A minibinder for a teleost mRNA capping enzyme

The adenylation domain-containing mRNA capping enzyme protein of teleost fish poses a problem of mixed chemistry. The site considered here lies mostly on strands, where a partner meets exposed backbone, nonpolar side chains and charged groups close together. Any polar group it covers gives up water and needs a substitute.

Target sequence: MLINGKNEVHMIDRDNSVFHIANLEFPFRKDLRVHLANTLLDGEMIIDKVNGQPVPRYLIYDIIKFNGQPVGQCDFNIRLLCIEKEIISPRMEKMKTGQIDKTKEPFSVRNKPFFDIHAARKFRDSSKA

Starting binder, 63 residues: MFKYEEKPGTYVKIYEVDGEALVFFLYQPEDGEVGTLLMNAAVKDQEEFDKKYNEFVKKVEKR

Here is the predicted structure of the unmutated complex.
């Protein structure tokens, strides 16, 4: 997933197809009125079942660039914290206040849970698996 | 694989997810522009795909 320099959200699939995602925003933690730019996320689409209903989710498991800064060389645990603190939490705050309408988003955005210390120890395997 | 009649200004991306299909219905009325995700659906068979595809086509025809 790519957020470009014009605050436009794009999906890039494994075939390198690129398409625009409307109604999906990524506010900046330090000022929720500011949209993130020049941010590159790695993640996967899943289908969750909520009350027997399929719910598409984008699970973010890595971050390569954040707001113009290359962060892909940071330790894996630091990149996971960056995702939670800089990507997920600002969105949740705006949802809590009703400034993001979850029902109008094309899919849910979550961070991938990593409860296993082995995932942190074997970062290359988790990013490639 | 799902069967459907292609409509001008649209295209479909299909992704396998845990034995189901996640279908992205994309709207691209102008050549050379990036398509926009207009609608998506999780479908398990051709019948569910057809229902969602018809819904998508109606949305495009309103535009």
């Amino acid at each position: 997933m790519l957020i470009n320099g014009k605050n436009e959200v794009h999906m890039i699939d494994r075939d390198n197809s690129v398409f625009h995602i409307a109604n999906l925003e990524f506010p900046f933690r330090k000022d929720l009125r500011v949209h993130l730019a020049n941010t590159l996320l790695d993640g996967e689409m899943i289908i969750d079942k909520v009350n027997g209903q399929p719910v598409p989710r984008y699970l973010i498991y890595d971050i390569i660039k954040f707001n113009g800064q290359p962060v892909g060389q940071c330790d894996f645990n630091i990149r996971l914290l960056c995702i939670e603190k800089e990507i997920i939490s600002p969105r949740m705050e705006k949802m809590k206040t009703g400034q993001i309408d979850k029902t109008k988003e094309p899919f849910s955005v979550r961070n991938k849970p990593f409860f296993d210390i082995h995932a942190a120890r074997k970062f290359r395997d988790s990013s490639k698996a | 694989m799902f069967k459907y009649e292609e409509k001008p200004g649209t295209y479909v991306k299909i992704y396998e997810v845990d034995g189901e299909a996640l279908v992205f219905f994309l709207y691209q009325p102008e050549d050379g522009e990036v398509g926009t995700l207009l609608m998506n659906a999780a479908v398990k068979d051709q019948e569910e795909f057809d229902k969602k595809y018809n819904e998508f086509v109606k949305k495009v025809e309103k535009r």

The binder faced the site with three strands and a loop. All structures and outcomes here were computed, and no affinity measurement supports them. Each variant was built on the current lead, initially the starting binder, and compared with it.

The first variant put proline in place of Leu22, isoleucine in place of Val34 and valine in place of Gly35, and it ranked worse. Leu22, on strand 2, had rested on target Met45 and Pro56, while the two loop residues lay along target Val18 to His20. The variant could not be placed reliably, so its contacts are unknown. Proline, lacking an amide hydrogen, may have disturbed the strand.

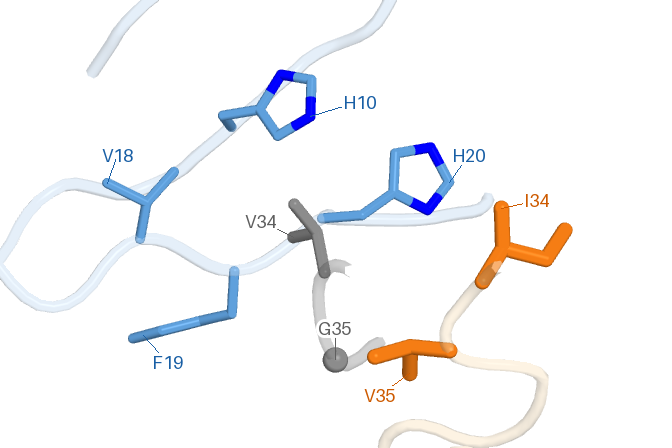
Swaps at Val34 and Gly35, overlaid on the earlier pose near target Val18, Phe19 and His20, with old side chains gray, new ones orange and target residues blue. Throughout, dashed lines are the polar contacts of just the one model drawn; the text goes by what most predictions agree on, which may be fewer bonds.

Isoleucine in place of Leu37 and glutamate in place of Asn40, both on strand 3, were predicted to weaken binding greatly. Leu37 had touched target Ile21 and Phe107, and Asn40 had hydrogen-bonded to the backbone of target Pro106. Again no dependable pose emerged. Glutamate cannot donate such a bond, and its charge may have suited these nonpolar surroundings poorly.

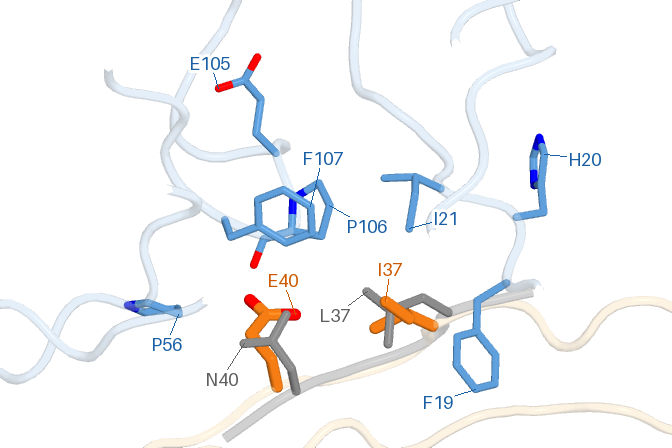
Isoleucine at 37 and glutamate at 40 near target Ile21, Pro106 and Phe107.

With proline in place of Gly35 and alanine in place of Asn40, the next variant ranked far better and became the current lead. Pro35 kept the backbone bond to target His20, perhaps while stiffening the loop. Ala40 touched target Pro56 and bonded backbone to backbone with target Pro106, suggesting that a smaller residue let the chains approach. Binder Thr36 also gained contacts with target His20 and Ala22.

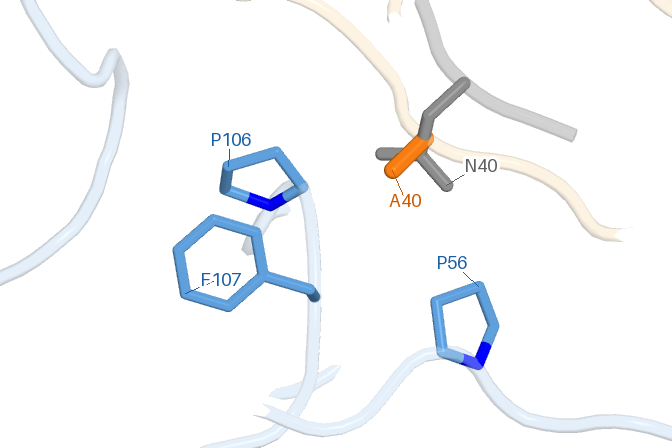
Alanine in place of Asn40 beside target Pro56, Pro106 and Phe107.

Alanine in place of Phe24 and phenylalanine in place of Leu37 left the ranking about level, and the lead stood. Strand 2 lost the ring that had covered target Phe19 and Met45, but Phe37 reached that same Phe19 and retained the backbone bonds to target His20 and Ala22. One ring may have compensated for the other.

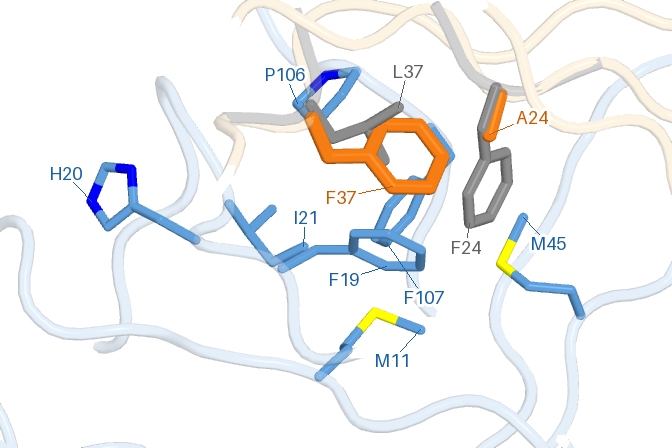
Alanine at 24 and phenylalanine at 37 around target Phe19, Ile21 and Met45.

On strand 1, glutamine in place of Lys13 and leucine in place of Tyr15 were expected to hurt. Lys13 had formed salt bridges with target Asp13 and Asp15, and Tyr15 had hydrogen-bonded to the first of these. Neutral glutamine only grazed the target and leucine made no lasting contact, which probably left the acidic patch poorly served.

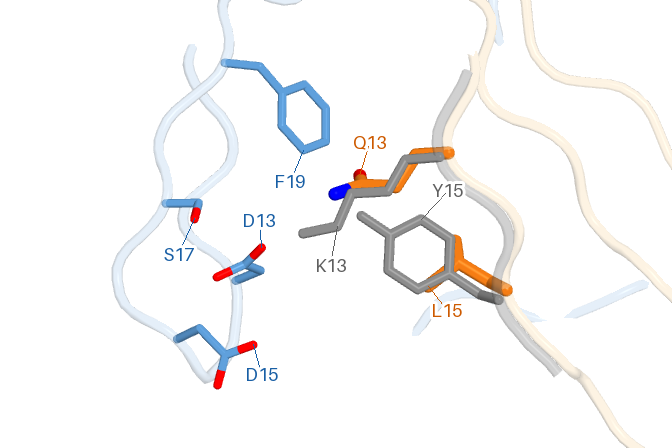
Glutamine at 13 and leucine at 15 opposite target Asp13, Asp15 and Ser17.

Threonine in place of Val17, phenylalanine in place of Leu22 and lysine in place of Val34 were computed to be strongly unfavorable. Phe22 kept leucine's partners and added target Ile47, but Thr17, on strand 1, largely withdrew from target Ile46 and Ile47, and Lys34 left target Phe19 and His20. Polar groups at two nonpolar contacts plausibly outweighed any gain from the ring.

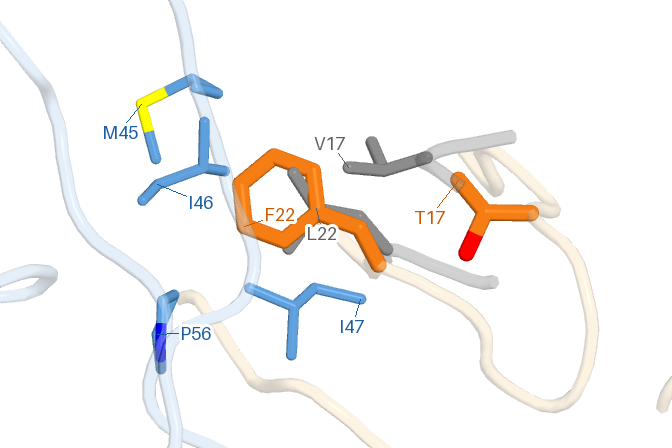
Threonine at 17 and phenylalanine at 22 near target Met45, Ile46, Ile47 and Pro56.

Predicted binding scarcely moved with proline in place of Glu20, glutamine in place of Pro35 and serine in place of Ala42, so these were not kept. Pro20, on strand 2, only brushed target Ile47. Gln35 preserved the backbone bond, and Ser42, on strand 3, still fitted against target Ile47 and Pro54, apparently a close enough match to alanine.

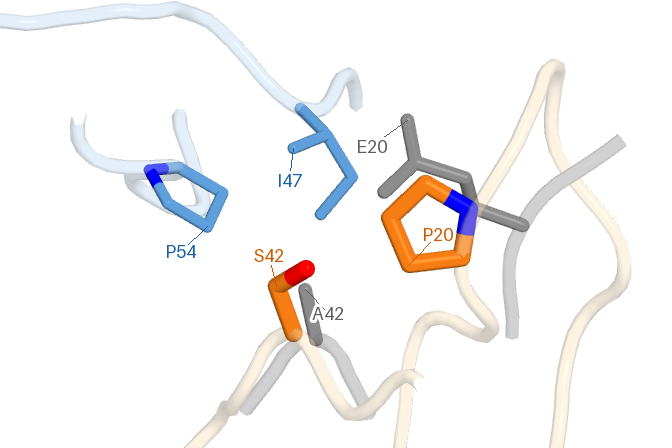
Proline at 20 and serine at 42 near target Ile47 and Pro54.

A variant with alanine in place of Val34, histidine in place of Thr36 and valine in place of Leu37 ranked worse. Ala34 no longer reached target His20, and His36 lost threonine's hydrogen bond to it. Val37 kept its backbone bonds and touched target Phe19 but fell short of target Pro106 and Phe107, suggesting that length mattered there.

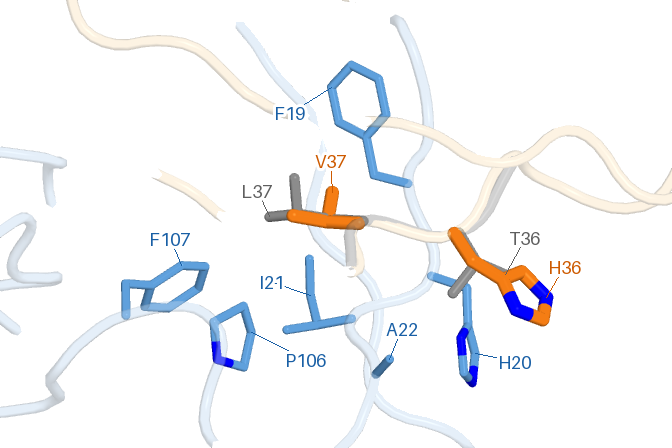
Histidine at 36 and valine at 37 near target His20, Ala22, Pro106 and Phe107.

Lysine in place of Leu37 and glycine in place of Ala40 were predicted to impair binding severely. Lys37 lost target Pro106, Phe107 and the backbone bond to Ala22, while Gly40 held no persistent contact. A charge among nonpolar groups and a more flexible backbone could each have loosened strand 3.

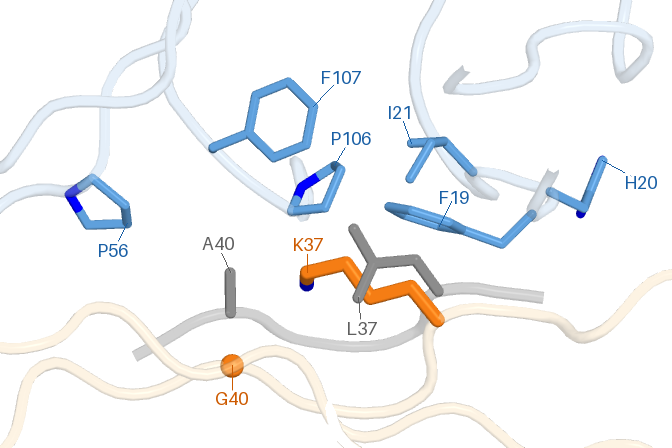
Lysine at 37 and glycine at 40 near target Ile21, Pro56, Pro106 and Phe107.

Tyrosine in place of Ala21 and leucine in place of Ala40 ranked far worse. Position 21, on strand 2, remained at the fringe of target Ile47. Leu40 added contacts with target Met45 and Phe107 but gave up the backbone bond to target Pro106. Its bulk may have held the chains apart, although the tyrosine could share the blame.

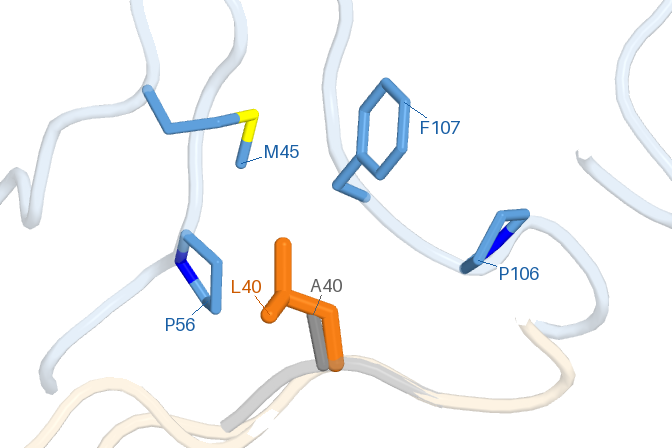
Leucine in place of Ala40 among target Met45, Pro56, Pro106 and Phe107.

Isoleucine in place of Leu26, with asparagine in place of Ala40, was computed to be unfavorable. On strand 2, Ile26 touched target Phe19 as leucine had. Asn40 restored its original hydrogen bond at the expense of alanine's backbone pairing and contact with target Pro56, consistent with alanine having contributed to the earlier gain.

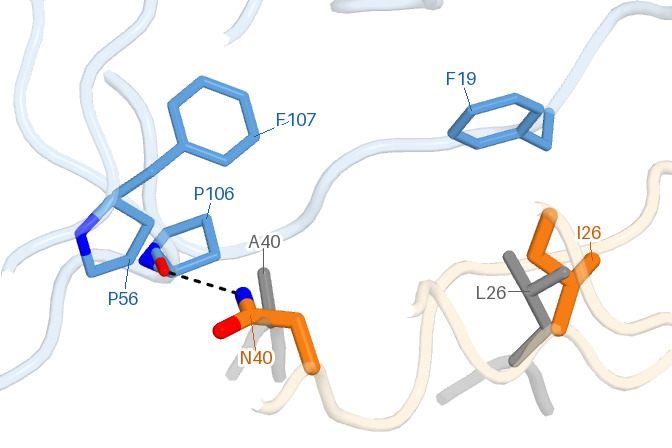
Isoleucine at 26 and asparagine at 40 near target Phe19, Pro56 and Pro106.

Proline in place of Ala21, phenylalanine in place of Leu26 and lysine in place of Asn54 were predicted to improve binding, and all passed into the current lead. Phe26 offered target Phe19 an aromatic partner, and binder Pro35 and Leu37 now touched that ring too. Pro21 stayed peripheral and Lys54, on the helix, had no regular target contact. Fuller cover of the ring is a possible cause, but no swap was isolated.

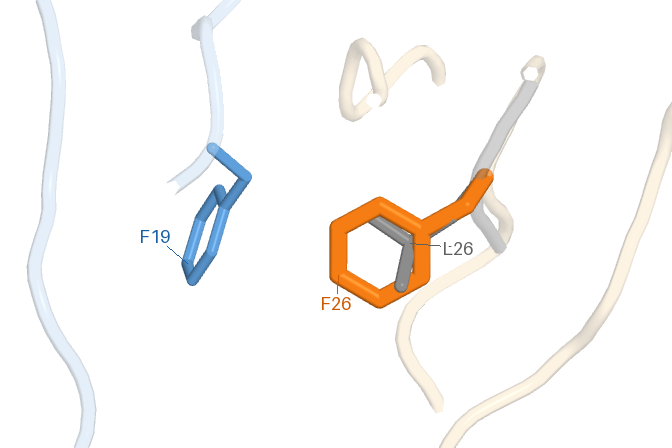
Phenylalanine in place of Leu26 beside target Phe19.

Valine in place of Glu20 and serine in place of Glu33 were expected to hurt. Val20 settled against target Ile47, which glutamate had only skimmed, and loop position 33 stayed clear of the target. Elsewhere, binder Pro35 lost target Phe19 and binder Ala40 lost target Pro56. The added contact did not pay, for reasons that remain unclear.

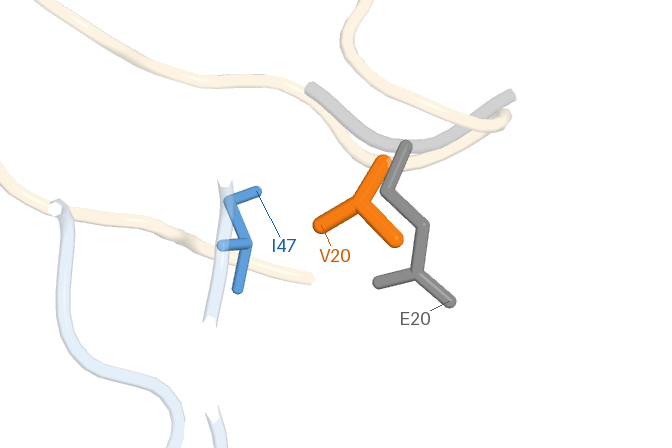
Valine in place of Glu20 beside target Ile47.

Leucine in place of both Phe26 and Pro35 made little predicted difference, and the lead was retained. Leu26 still touched target Phe19, while Leu35 lost that contact but kept the backbone bond to target His20. Neither the aromatic ring nor the proline therefore seemed essential.

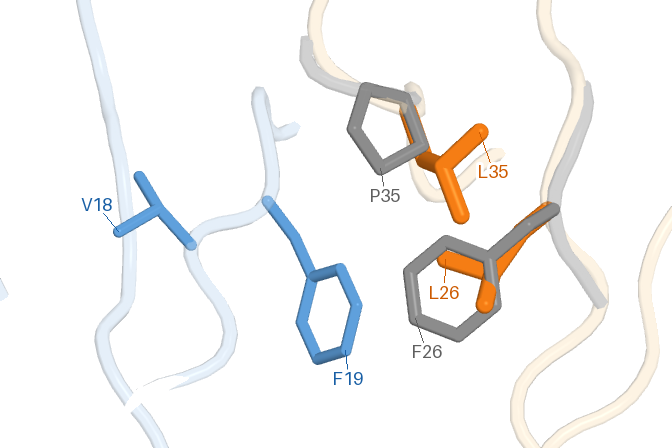
Leucines at 26 and 35 near target Val18 and Phe19.

Glutamine in place of Met1 and asparagine in place of Asp18 ranked better, and both joined the current lead. Neither loop position had a stable target contact before or after, so the interface contacts do not explain the gain.

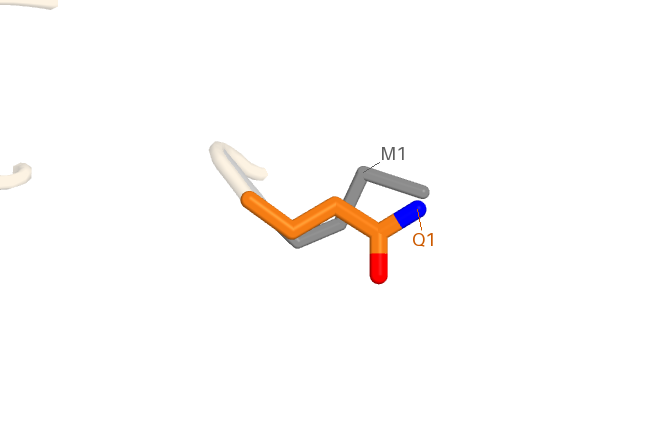
Glutamine in place of Met1, with no target residue near enough to draw.

Phenylalanine in place of Tyr15 and isoleucine in place of Pro35 were predicted to weaken binding. Without the hydroxyl, position 15 lost both its hydrogen bond and its packing with target Asp13. Ile35 kept its backbone bond but left target Phe19. Since leucine had done likewise in a variant that ranked level, the missing hydroxyl seems the likelier cause.

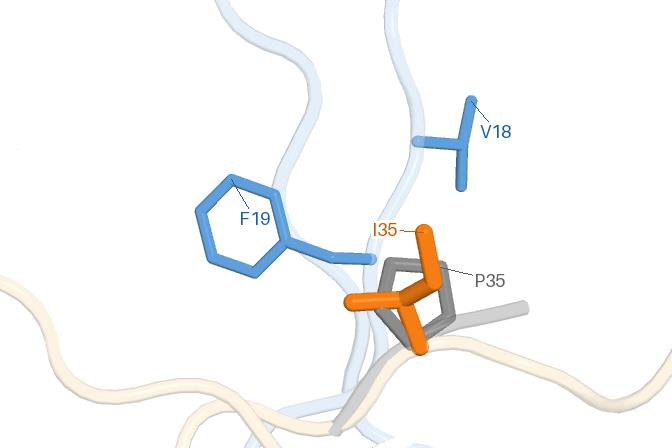
Isoleucine in place of Pro35 near target Val18 and Phe19.

Alanine in place of Tyr15, phenylalanine in place of Leu38 and valine in place of Ala41 were computed to be highly unfavorable. On strand 3, Phe38 gained a hold on target Ala22 and Val41 remained marginal to target Pro56. Ala15, however, lost target Asp13, and binder Lys13 lost its salt bridges, suggesting that the tyrosine had helped organize this polar cluster.

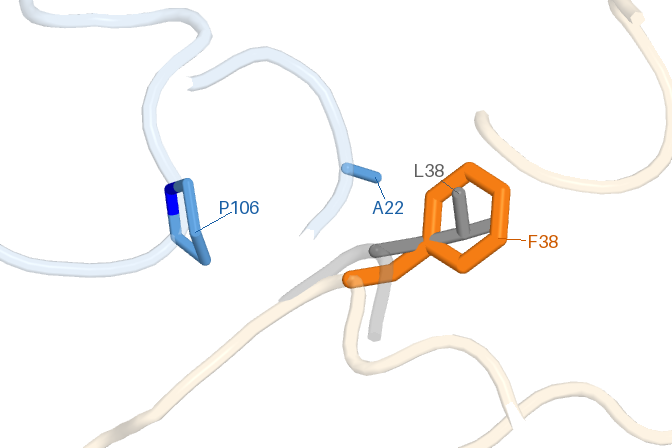
Phenylalanine in place of Leu38 near target Ala22 and Pro106.

The best design overall carried Gln1, Asn18, Pro21, Phe26, Pro35, Ala40 and Lys54. It ranked far better than the start, with a confidently predicted interface.

Final binder: QFKYEEKPGTYVKIYEVNGEPLVFFFYQPEDGEVPTLLMAAAVKDQEEFDKKYKEFVKKVEKR

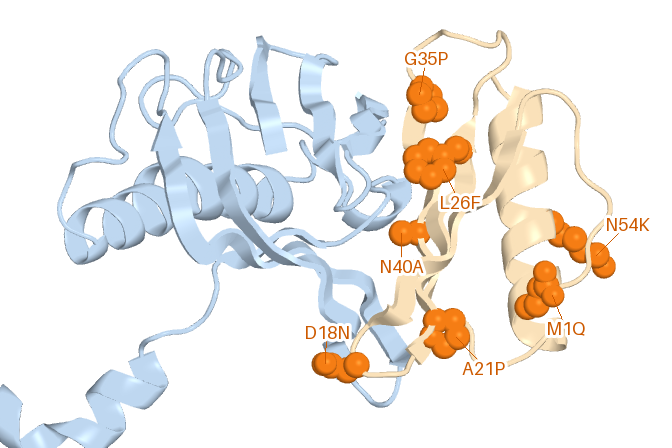
The final complex, with the target pale blue, the binder pale orange and changed side chains as orange spheres.

With the caution that swaps were always tested in groups, the predictions favor backbone pairing of binder positions 35 and 37 with target His20 and Ala22, supported by threonine at 36. They favor leucine or perhaps phenylalanine at 37, and alanine at 40, small enough to allow pairing with target Pro106. Binder positions 24, 26 and 34 suit nonpolar groups around target Phe19, as do 17 and 22 along target Met45 to Ile47, with a small residue at 42. The target's aspartates are best met by lysine at 13 and tyrosine at 15. The changes to avoid are charge at 34, 37 or 40, glycine or bulk at 40, proline at 22, and loss of the tyrosine hydroxyl.